The site on this GNAT family N-acetyltransferase from Bacillaceae mixes basic and acidic side chains with a few aromatic and aliphatic ones, spread over helices and loops. A binder has to cover that surface while compensating for the water it strips from charged groups. The binder here is an antibody Fv, with residues numbered sequentially along each chain. All structures and outcomes below are computed predictions rather than measurements, and real binding may differ.

Target: MNFWEREGFTISTEKQYLNLEVIHAFLSGDSYWARGISLDTVKKSIEKSSICFGLYEGNPVKEDAKQVGFARVISDFVRFAWIMDVFVLPEYRGLGLSKWMMETLTEESDLKNVKKMMLCTFDAHRLYEQYGFQSIDDPEIFMQRKK

Starting design: VH: EVQLVQSGPELKKPGASVKVSCKASGYTFISYAMNWVRQAPGQGLEWMGWIVPYVDKPTYADDFKGRFVFSLDTSVSTAYLQISSLKAEDTAVYYCERYSSDGNWGQGTLVTVSS VL: DIQVTQSPSSLSASVGDRVTITCITSTDRDVYTNWYQQKPGKVPKLLISGAKNLKPGVPSRFSGSGSGTDFTLTISSLQPEDVATYYCLQENDVGATFGQGTKVEIK

Folding the sequences together gives this model.
């Protein structure tokens, strides 16, 4: 299943409905983790993501629905998934859409049996705990290379 | 280990200002939001709002929009609460809390506003 | 802001009793419930996050449940060290609100 509907909103995994302008505007201008990101980088990251979730007011199949949220996942659909760039536009917060998107993502048929899912957050730890996420027990095993 | 050490008690007159500090250690300061919580004498806890590093504006609960200002100094890993035009009803203990899955609290700062 | 009603405001029970505290929110959308314990003269302590996720070091007699607008903290067998005031915190992606608190005492 690649479409979900609830109370006038739609989630879809079809990349063709994603609004690059909305996603870029939020990530580049409003996000704390991707400020200043170029449109070309956003486009490439979406193309290389294994699955993306678009959140819409209305139904993008039937009409020119407004995109109001987004998430993308890099995964082999078996052993590992990294969840990135999760957002709901500010004017659409407080409506349960973040919970619905996480519920949909974690139960999605290709993702629900993945052995390990990871994400980073500065401000939503307790949201993600509802879906089985917890702080890493041993952060020292993680290493990073900065370019 | 995570520690939040707050500045000491304050005694102020109505109309003055106060700045409470919350110095953090034991974690990467910019990776976590900081809550501020008020508890008036004999009363319950009140969520005042929070500040997320690199966000343009803090978030304030409705009752704390105006005279209450949150800020950060990342160079010294310190969060601040400034209260202007102090009133007697601002008398309370003010807590900082690191927003995380575990929650970590400062020891509290008593601010007393008296004539 | 989220509207929250916590009940009861206080209760008195015997050691070994089952204690139940409820927290009702104005909305069932995008709300995550947390439970805090505050012993007299101490700072608050997080017991449960995300309605039912028991934090490390918290005794297993504490549990959280609920969904929608109604959430419950249960102490299955009250102990003397559980004397405290308990608060729910209802939060979402725009803010948070504490319940009014429940003072728990031993008879």
């Amino acid at each position: 299943m690649n479409f979900w509907e609830r109370e006038g909103f739609t989630i879809s995994t079809e990349k063709q409905y994603l609004n690059l302008e909305v996603i870029h505007a939020f990530l580049s201008g409003d996000s704390y983790w991707a400020r200043g990101i170029s449109l070309d980088t956003v486009k490439k990251s979406i193309e290389k993501s294994s699955i993306c979730f678009g959140l819409y007011e209305g139904n993008p199949v039937k009409e020119d629905a407004k995109q109001v949220g987004f998430a993308r996942v890099i995964s082999d659909f078996v052993r590992f998934a990294w969840i990135m760039d999760v957002f709901v536009l500010p004017e659409y917060r407080g409506l349960g859409l973040s919970k619905w998107m996480m519920e949909t993502l974690t139960e999605e048929s290709d993702l629900k049996n993945v052995k390990k899912m990871m994400l980073c957050t500065f401000d939503a730890h307790r949201l993600y705990e509802q879906y089985g996420f917890q702080s890493i027990d041993d952060p020292e095993i993680f290493m990073q290379r900065k370019k | 280990e995570v520690q939040l050490v707050q500045s000491g008690p304050e005694l102020k007159k109505p109309g003055a200002s106060v700045k409470v500090s919350c110095k953090a250690s034991g974690y990467t300061f910019i990776s976590y939001a900081m809550n501020w919580v008020r508890q008036a004498p004999g009363q319950g806890l009140e969520w005042m709002g929070w500040i997320v590093p690199y966000v343009d504006k803090p978030t304030y609960a409705d009752d704390f929009k105006g005279r209450f200002v949150f800020s950060l100094d990342t160079s010294v890993s310190t969060a601040y609460l400034q209260i202007s035009s102090l009133k007697a009803e601002d008398t309370a203990v003010y807590y900082c809390e690191r927003y995380s899955s575990d929650g970590n609290w400062g020891q509290g700062t008593l601010v007393t506003v008296s004539s | 802001d989220i509207q929250v009603t916590q009940s009861p405001s206080s209760l008195s029970a015997s050691v070994g009793d089952r204690v139940t505290i409820t927290c009702i929110t104005s909305t069932d959308r995008d709300v995550y419930t947390n439970w805090y314990q505050q012993k007299p003269g101490k700072v608050p302590k997080l017991l449960i996050s995300g309605a039912k996720n028991l934090k490390p070091g918290v005794p297993s007699r504490f549990s959280g449940s609920g969904s929608g607008t109604d959430f419950t903290l249960t102490i299955s067998s009250l102990q003397p060290e559980d004397v405290a005031t308990y608060y729910c915190l209802q939060e979402n992606d725009v803010g948070a609100t504490f319940g009014q608190g429940t003072k728990v005492e031993i008879k």

Each mutant is compared with its parent, the best design so far. The first changes Y to L at light position 32, in CDR-L1, and is predicted to bind better. Leucine lies against the same target residues as tyrosine: K99, R126, L127 and Q130. Light E91 gains a salt bridge to target R126 and heavy V55 meets target Y32, while heavy Y99 and S101 lose hydrogen bonds. The smaller side chain may let the interface settle differently around the arginine. This mutant becomes the parent.

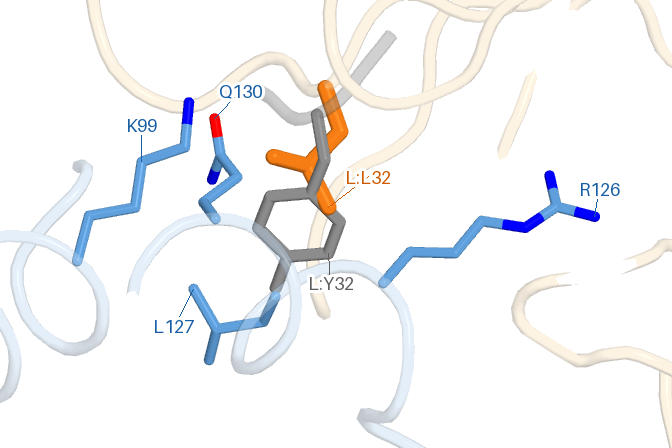
Y to L at light position 32, with the old side chain gray, the new one orange and target K99, R126, L127 and Q130 blue. Each close-up shows one of several predicted models, with close polar atoms joined by dashes; the text counts only contacts that most of the models share.

Combining Y to I at heavy position 32 (CDR-H1) with Y to R at heavy position 99 (CDR-H3) gives a predicted loss. Isoleucine still touches target H125. Arginine trades packing against target D123 and R126 for a hydrogen bond to the D123 backbone, and heavy W50 loses contact with that aspartate. A positive charge near target R126 may be unfavorable, though neither substitution is tested alone.

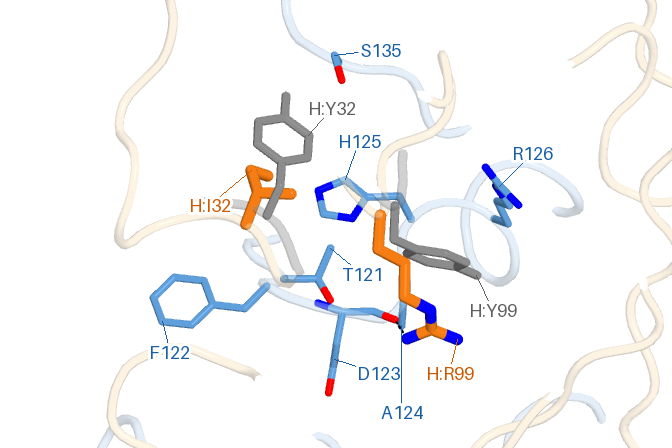
Y to I at heavy position 32 and Y to R at heavy position 99, with target D123, H125 and R126.

With S to T at heavy position 100 and S to W at heavy position 101, both in CDR-H3, the Fv is predicted to bind worse. Threonine keeps the backbone hydrogen bond to target R126. Where heavy S101 only grazes target H125 and E129, tryptophan rests against both and reaches Q134 and S135. These added contacts do not explain the loss.

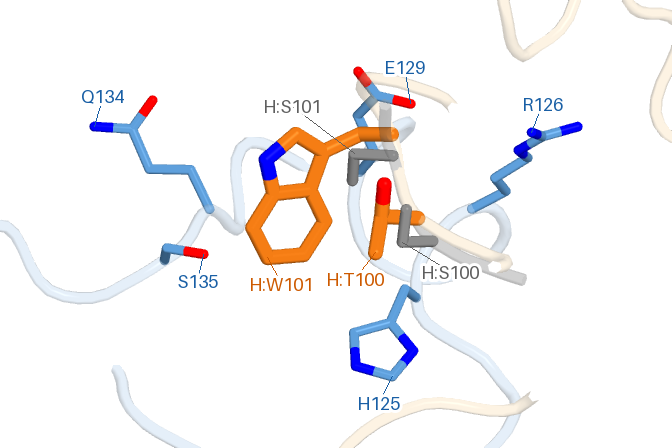
S to T at heavy position 100 and S to W at heavy position 101, with target H125, R126, E129, Q134 and S135.

Y to R at heavy position 54 (CDR-H2), together with S to K at light framework position 49, brings a large predicted loss. In the parent, the tyrosine contacts target F122 and the serine hydrogen-bonds to target E129. The mutant cannot be placed reliably, so its contacts are unknown.

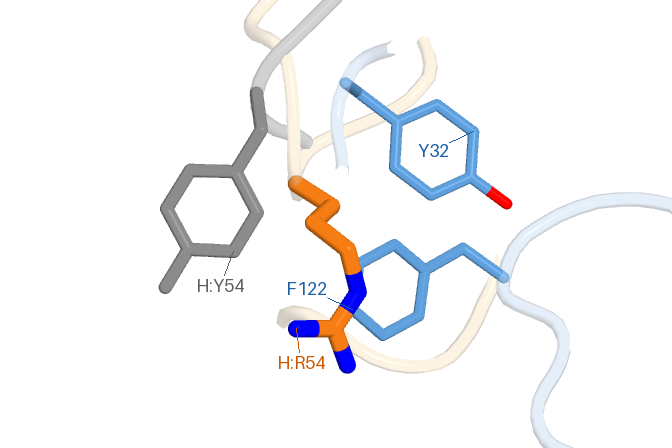
Y to R at heavy position 54, overlaid on the parent's pose, with target Y32 and F122.

A mutant with Y to M at heavy position 32 and S to R at heavy position 101 is predicted to bind much worse. Both original residues lie beside target H125. Long, flexible replacements may fit poorly there, but no dependable complex emerges to show it.

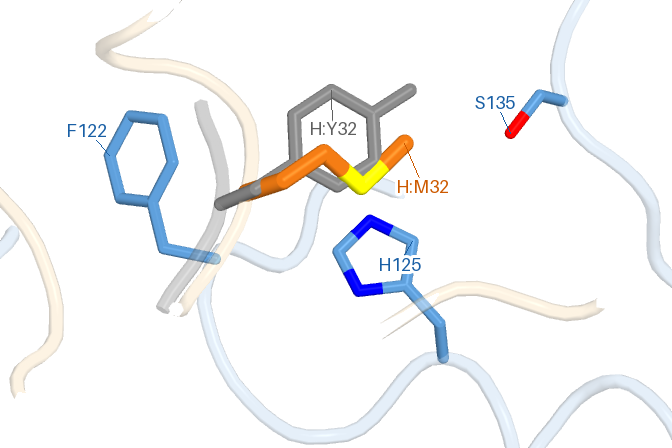
Y to M at heavy position 32, with target F122, H125 and S135.

Pairing S to A at heavy position 100 with N to Y at light position 34 (CDR-L1) produces a large predicted loss. Both parent residues contact target R126, and the mutant's binding mode is uncertain. Because the serine bonds through its backbone, which alanine retains, crowding by tyrosine is a plausible but untested cause.

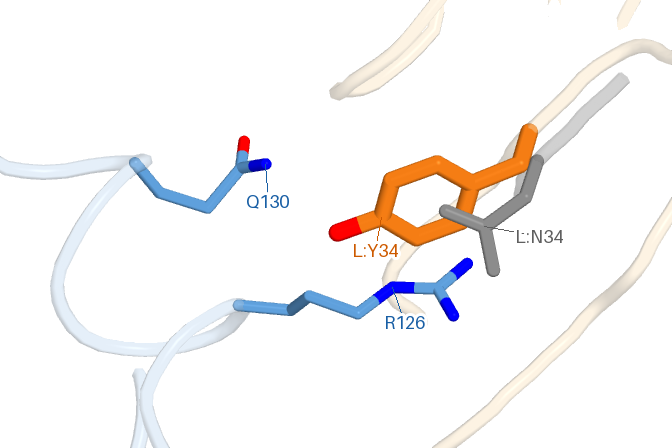
N to Y at light position 34, with target R126 and Q130.

After E to K at light position 91, in CDR-L3, the Fv is predicted to bind far worse. The substitution replaces a salt bridge partner of target R126 with a like charge. Repulsion is a reasonable inference, although the modelled complex is too uncertain to inspect.

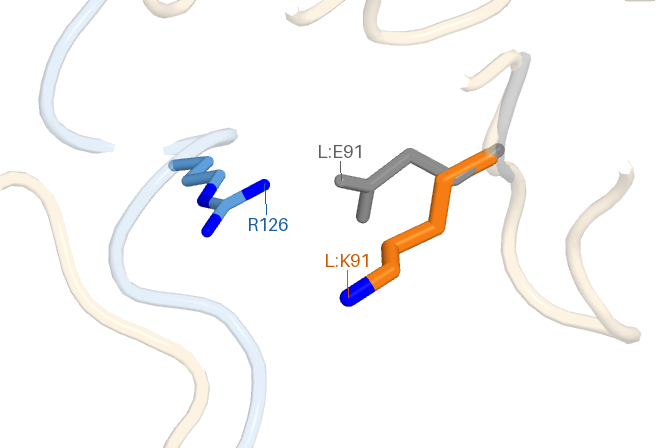
E to K at light position 91, overlaid on the parent's pose, with target R126.

V to R at heavy position 52 (CDR-H2) and S to T at heavy position 100 together give a predicted gain. Valine simply touches target D123, whereas arginine forms a salt bridge with it, and threonine preserves the backbone bond to target R126. Heavy Y54 adds a hydrogen bond to target D123 and contact with target Y32, and heavy S31 meets target F122. Contacts from heavy A33, heavy V55 and light N34 drop away. Better pairing of the aspartate may explain the gain, but the substitutions are not separated. Both are carried forward.

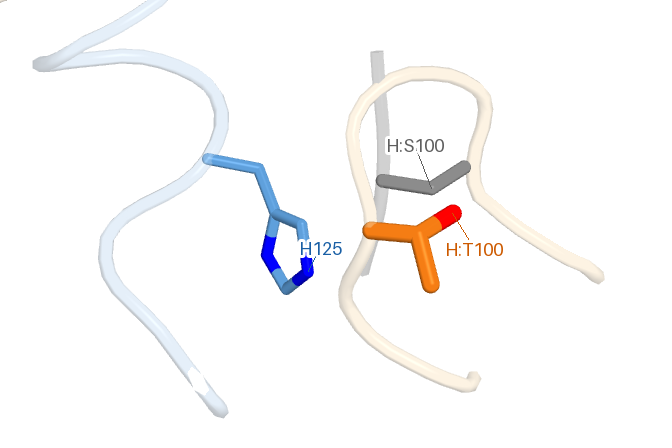
S to T at heavy position 100, with target H125.

The mutant carrying Y to F at heavy position 32 and A to F at light position 96 (CDR-L3) is predicted to bind better. Heavy F32 keeps a ring against target H125, suggesting that the hydroxyl is dispensable. Light position 96 makes no consistent target contact before or after, but light E91 now packs against target R126. The benefit may be indirect and cannot be assigned to either substitution. Both join the parent.

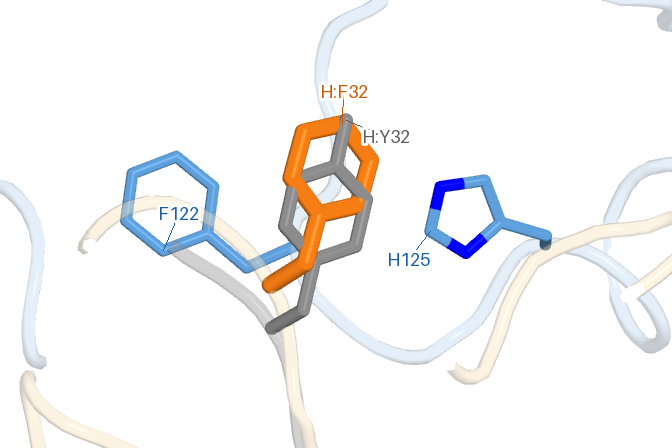
Y to F at heavy position 32, with target F122 and H125.

E to D at light position 91 causes a large predicted loss. Glutamate both lies against target R126 and pairs with its charge, while aspartate scarcely reaches it. A new contact between light L46 and that arginine does not compensate. Since aspartate has the same charge but one less methylene, length appears to matter here.

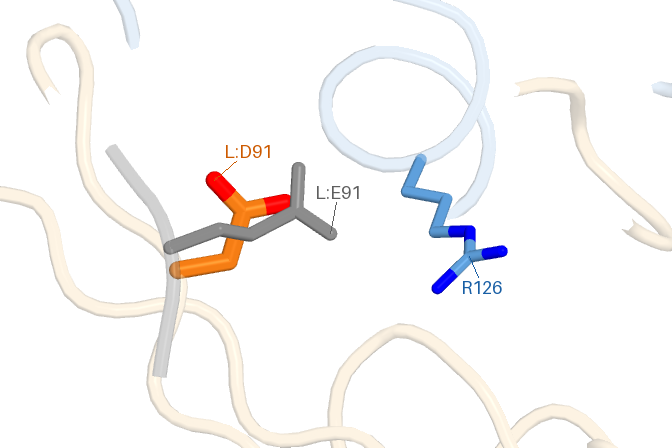
E to D at light position 91, with target R126.

When S to W at heavy position 101 accompanies E to D at light position 91, the Fv is predicted to bind much worse. No reliable structure shows whether tryptophan extends the serine's faint contacts with target H125, R126 and E129. The shortened acid alone could account for the result.

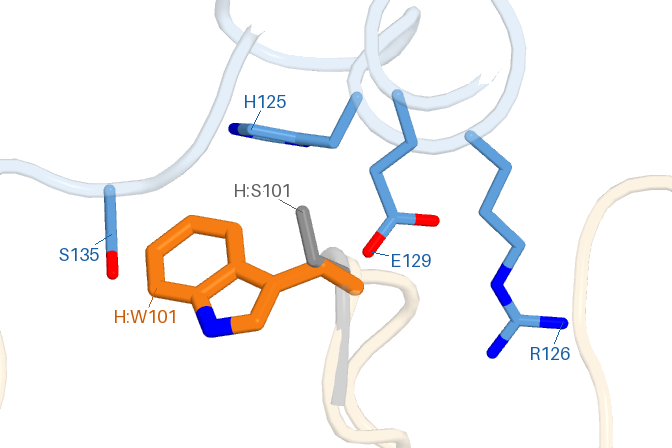
S to W at heavy position 101, with target H125, R126, E129 and S135.

Y to N at heavy position 99 with S to W at heavy position 101 yields a large predicted loss. The pair removes the ring lying against target D123 and R126 and adds bulk nearby. Either could contribute, and the mutant's placement is unresolved.

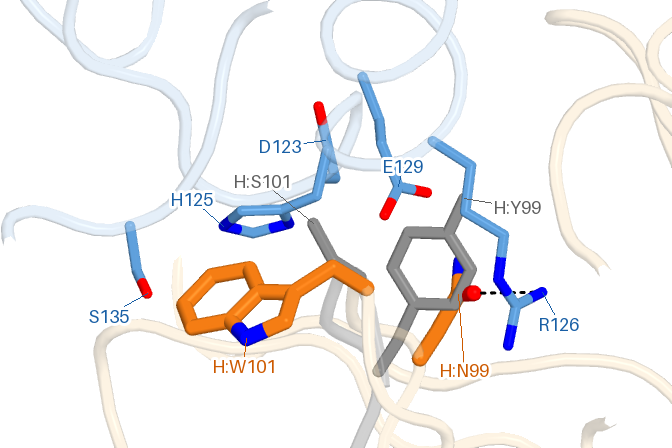
Y to N at heavy position 99 and S to W at heavy position 101, with target D123, H125, R126 and E129.

For P to V at heavy position 53 (CDR-H2) plus E to D at light position 91, the predicted loss is large. The proline has no persistent target contact, and the mutant's contacts cannot be trusted. Losing the glutamate's reach to target R126 may suffice, leaving the effect of valine unknown.

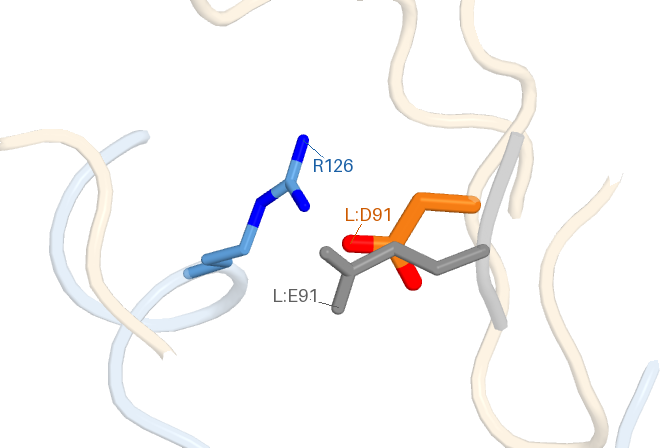
E to D at light position 91, beside target R126.

S to Y at heavy position 31 (CDR-H1) and L to T at light position 32 leave predicted binding about the same. Tyrosine contacts target F122, as serine does. Threonine gives up target K99 and L127, stays against R126 and Q130, and hydrogen-bonds to Q130. Light G50 loses its own bond to that glutamine, while heavy S101 gains bonds to target E129 and S135. Polar gains may offset lost packing. The parent is retained.

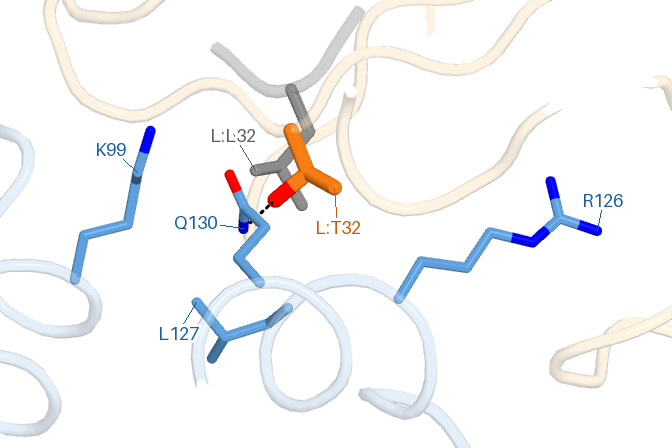
L to T at light position 32, with target K99, R126, L127 and Q130.

With Y to N at heavy position 99 and E to D at light position 91, the mutant is predicted to bind far worse. Asparagine replaces the ring's packing with hydrogen bonds to target R126 and the D123 backbone. Light D91 hardly meets target R126, light L32 loses contact with it, and heavy Y54 releases target D123. The new hydrogen bonds apparently cannot make up for the shorter acid.

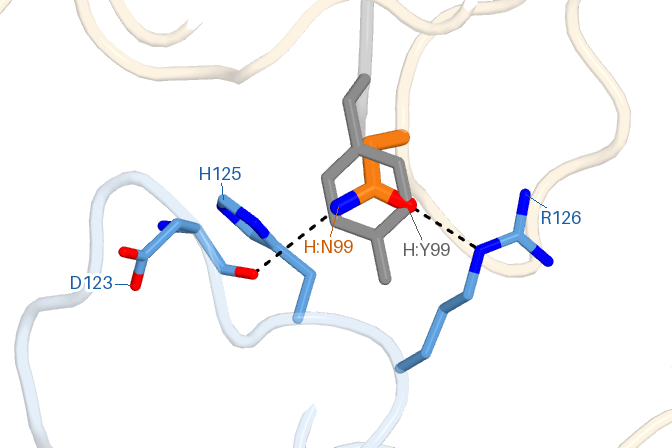
Y to N at heavy position 99, with target D123, H125 and R126.

D to E at heavy position 56, in CDR-H2, makes little difference to predicted binding, and the parent stands. Aspartate forms a salt bridge with target R35, whereas glutamate finds no lasting partner. That bridge therefore seems to contribute little.

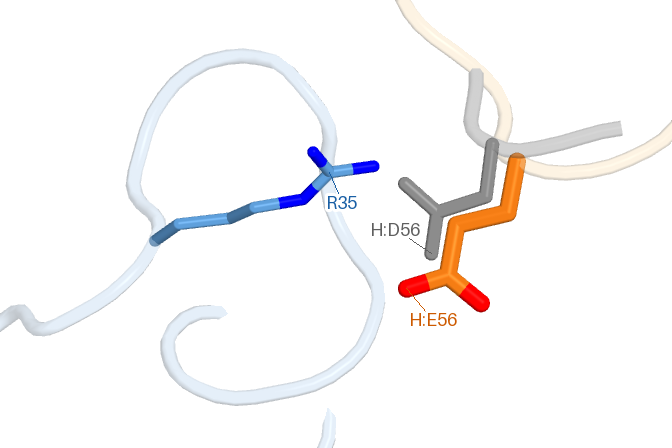
D to E at heavy position 56, with target R35.

Changing Y to E at heavy position 99 results in a large predicted loss. The ring against target D123 and R126 is gone, and no clear binding mode emerges. Glutamate could in principle pair with the arginine, but it would also approach the aspartate. Every mutant replacing this tyrosine fares worse, consistent with a role for its packing, although only this one isolates the position.

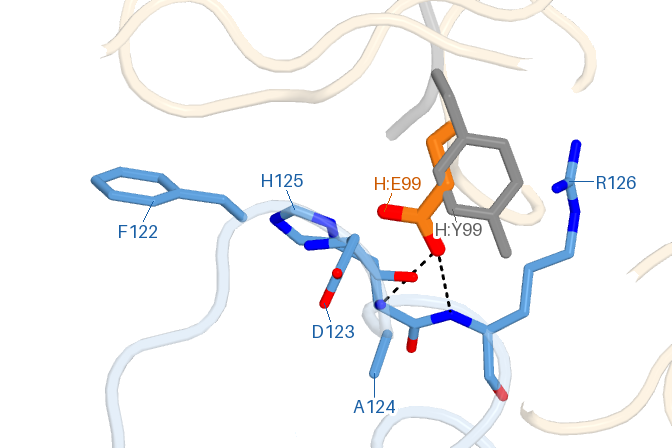
Y to E at heavy position 99, with target F122, D123, A124, H125 and R126.

The best design carries Y to F at heavy position 32, V to R at heavy position 52, S to T at heavy position 100, Y to L at light position 32 and A to F at light position 96. It is predicted to bind far better than the starting design, with moderate confidence in the modelled interface.

Final design: VH: EVQLVQSGPELKKPGASVKVSCKASGYTFISFAMNWVRQAPGQGLEWMGWIRPYVDKPTYADDFKGRFVFSLDTSVSTAYLQISSLKAEDTAVYYCERYTSDGNWGQGTLVTVSS VL: DIQVTQSPSSLSASVGDRVTITCITSTDRDVLTNWYQQKPGKVPKLLISGAKNLKPGVPSRFSGSGSGTDFTLTISSLQPEDVATYYCLQENDVGFTFGQGTKVEIK

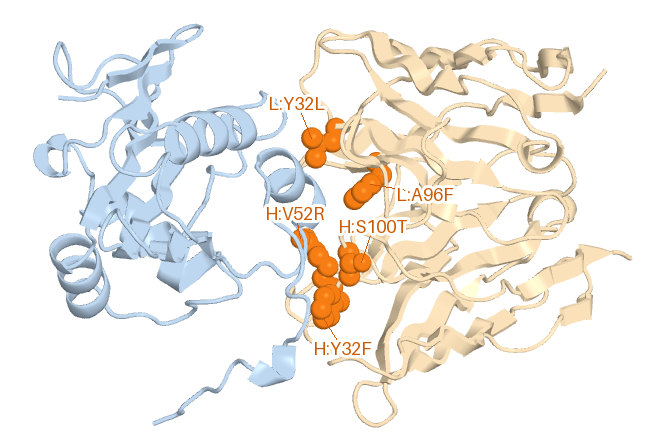
The final complex, with the target pale blue, the binder pale orange and side chains that differ from the start as orange spheres.

The predictions favor a binder organized around target R126. Glutamates at light 91 and heavy 97 pair with its charge, light Y36 and the heavy T100 backbone supply hydrogen bonds, and heavy Y99 and light L32 pack against it. Single substitutions support glutamate over aspartate or lysine at light 91, tyrosine over glutamate at heavy 99, and leucine over tyrosine at light 32. Beside this center, the favored design meets target D123 with heavy R52 and Y54, and target H125 with heavy F32. Support for heavy R52, F32 and T100 and for light F96 comes only from paired substitutions.

The predictions argue against shortening or reversing the acid at light 91 and against exchanging the ring at heavy 99 for a charged or small polar group. Less directly, they disfavor bulky residues at heavy 101 and light 34. The salt bridge to target R35 appears expendable, so the priority is side chains with the charge, length and shape to enclose target R126.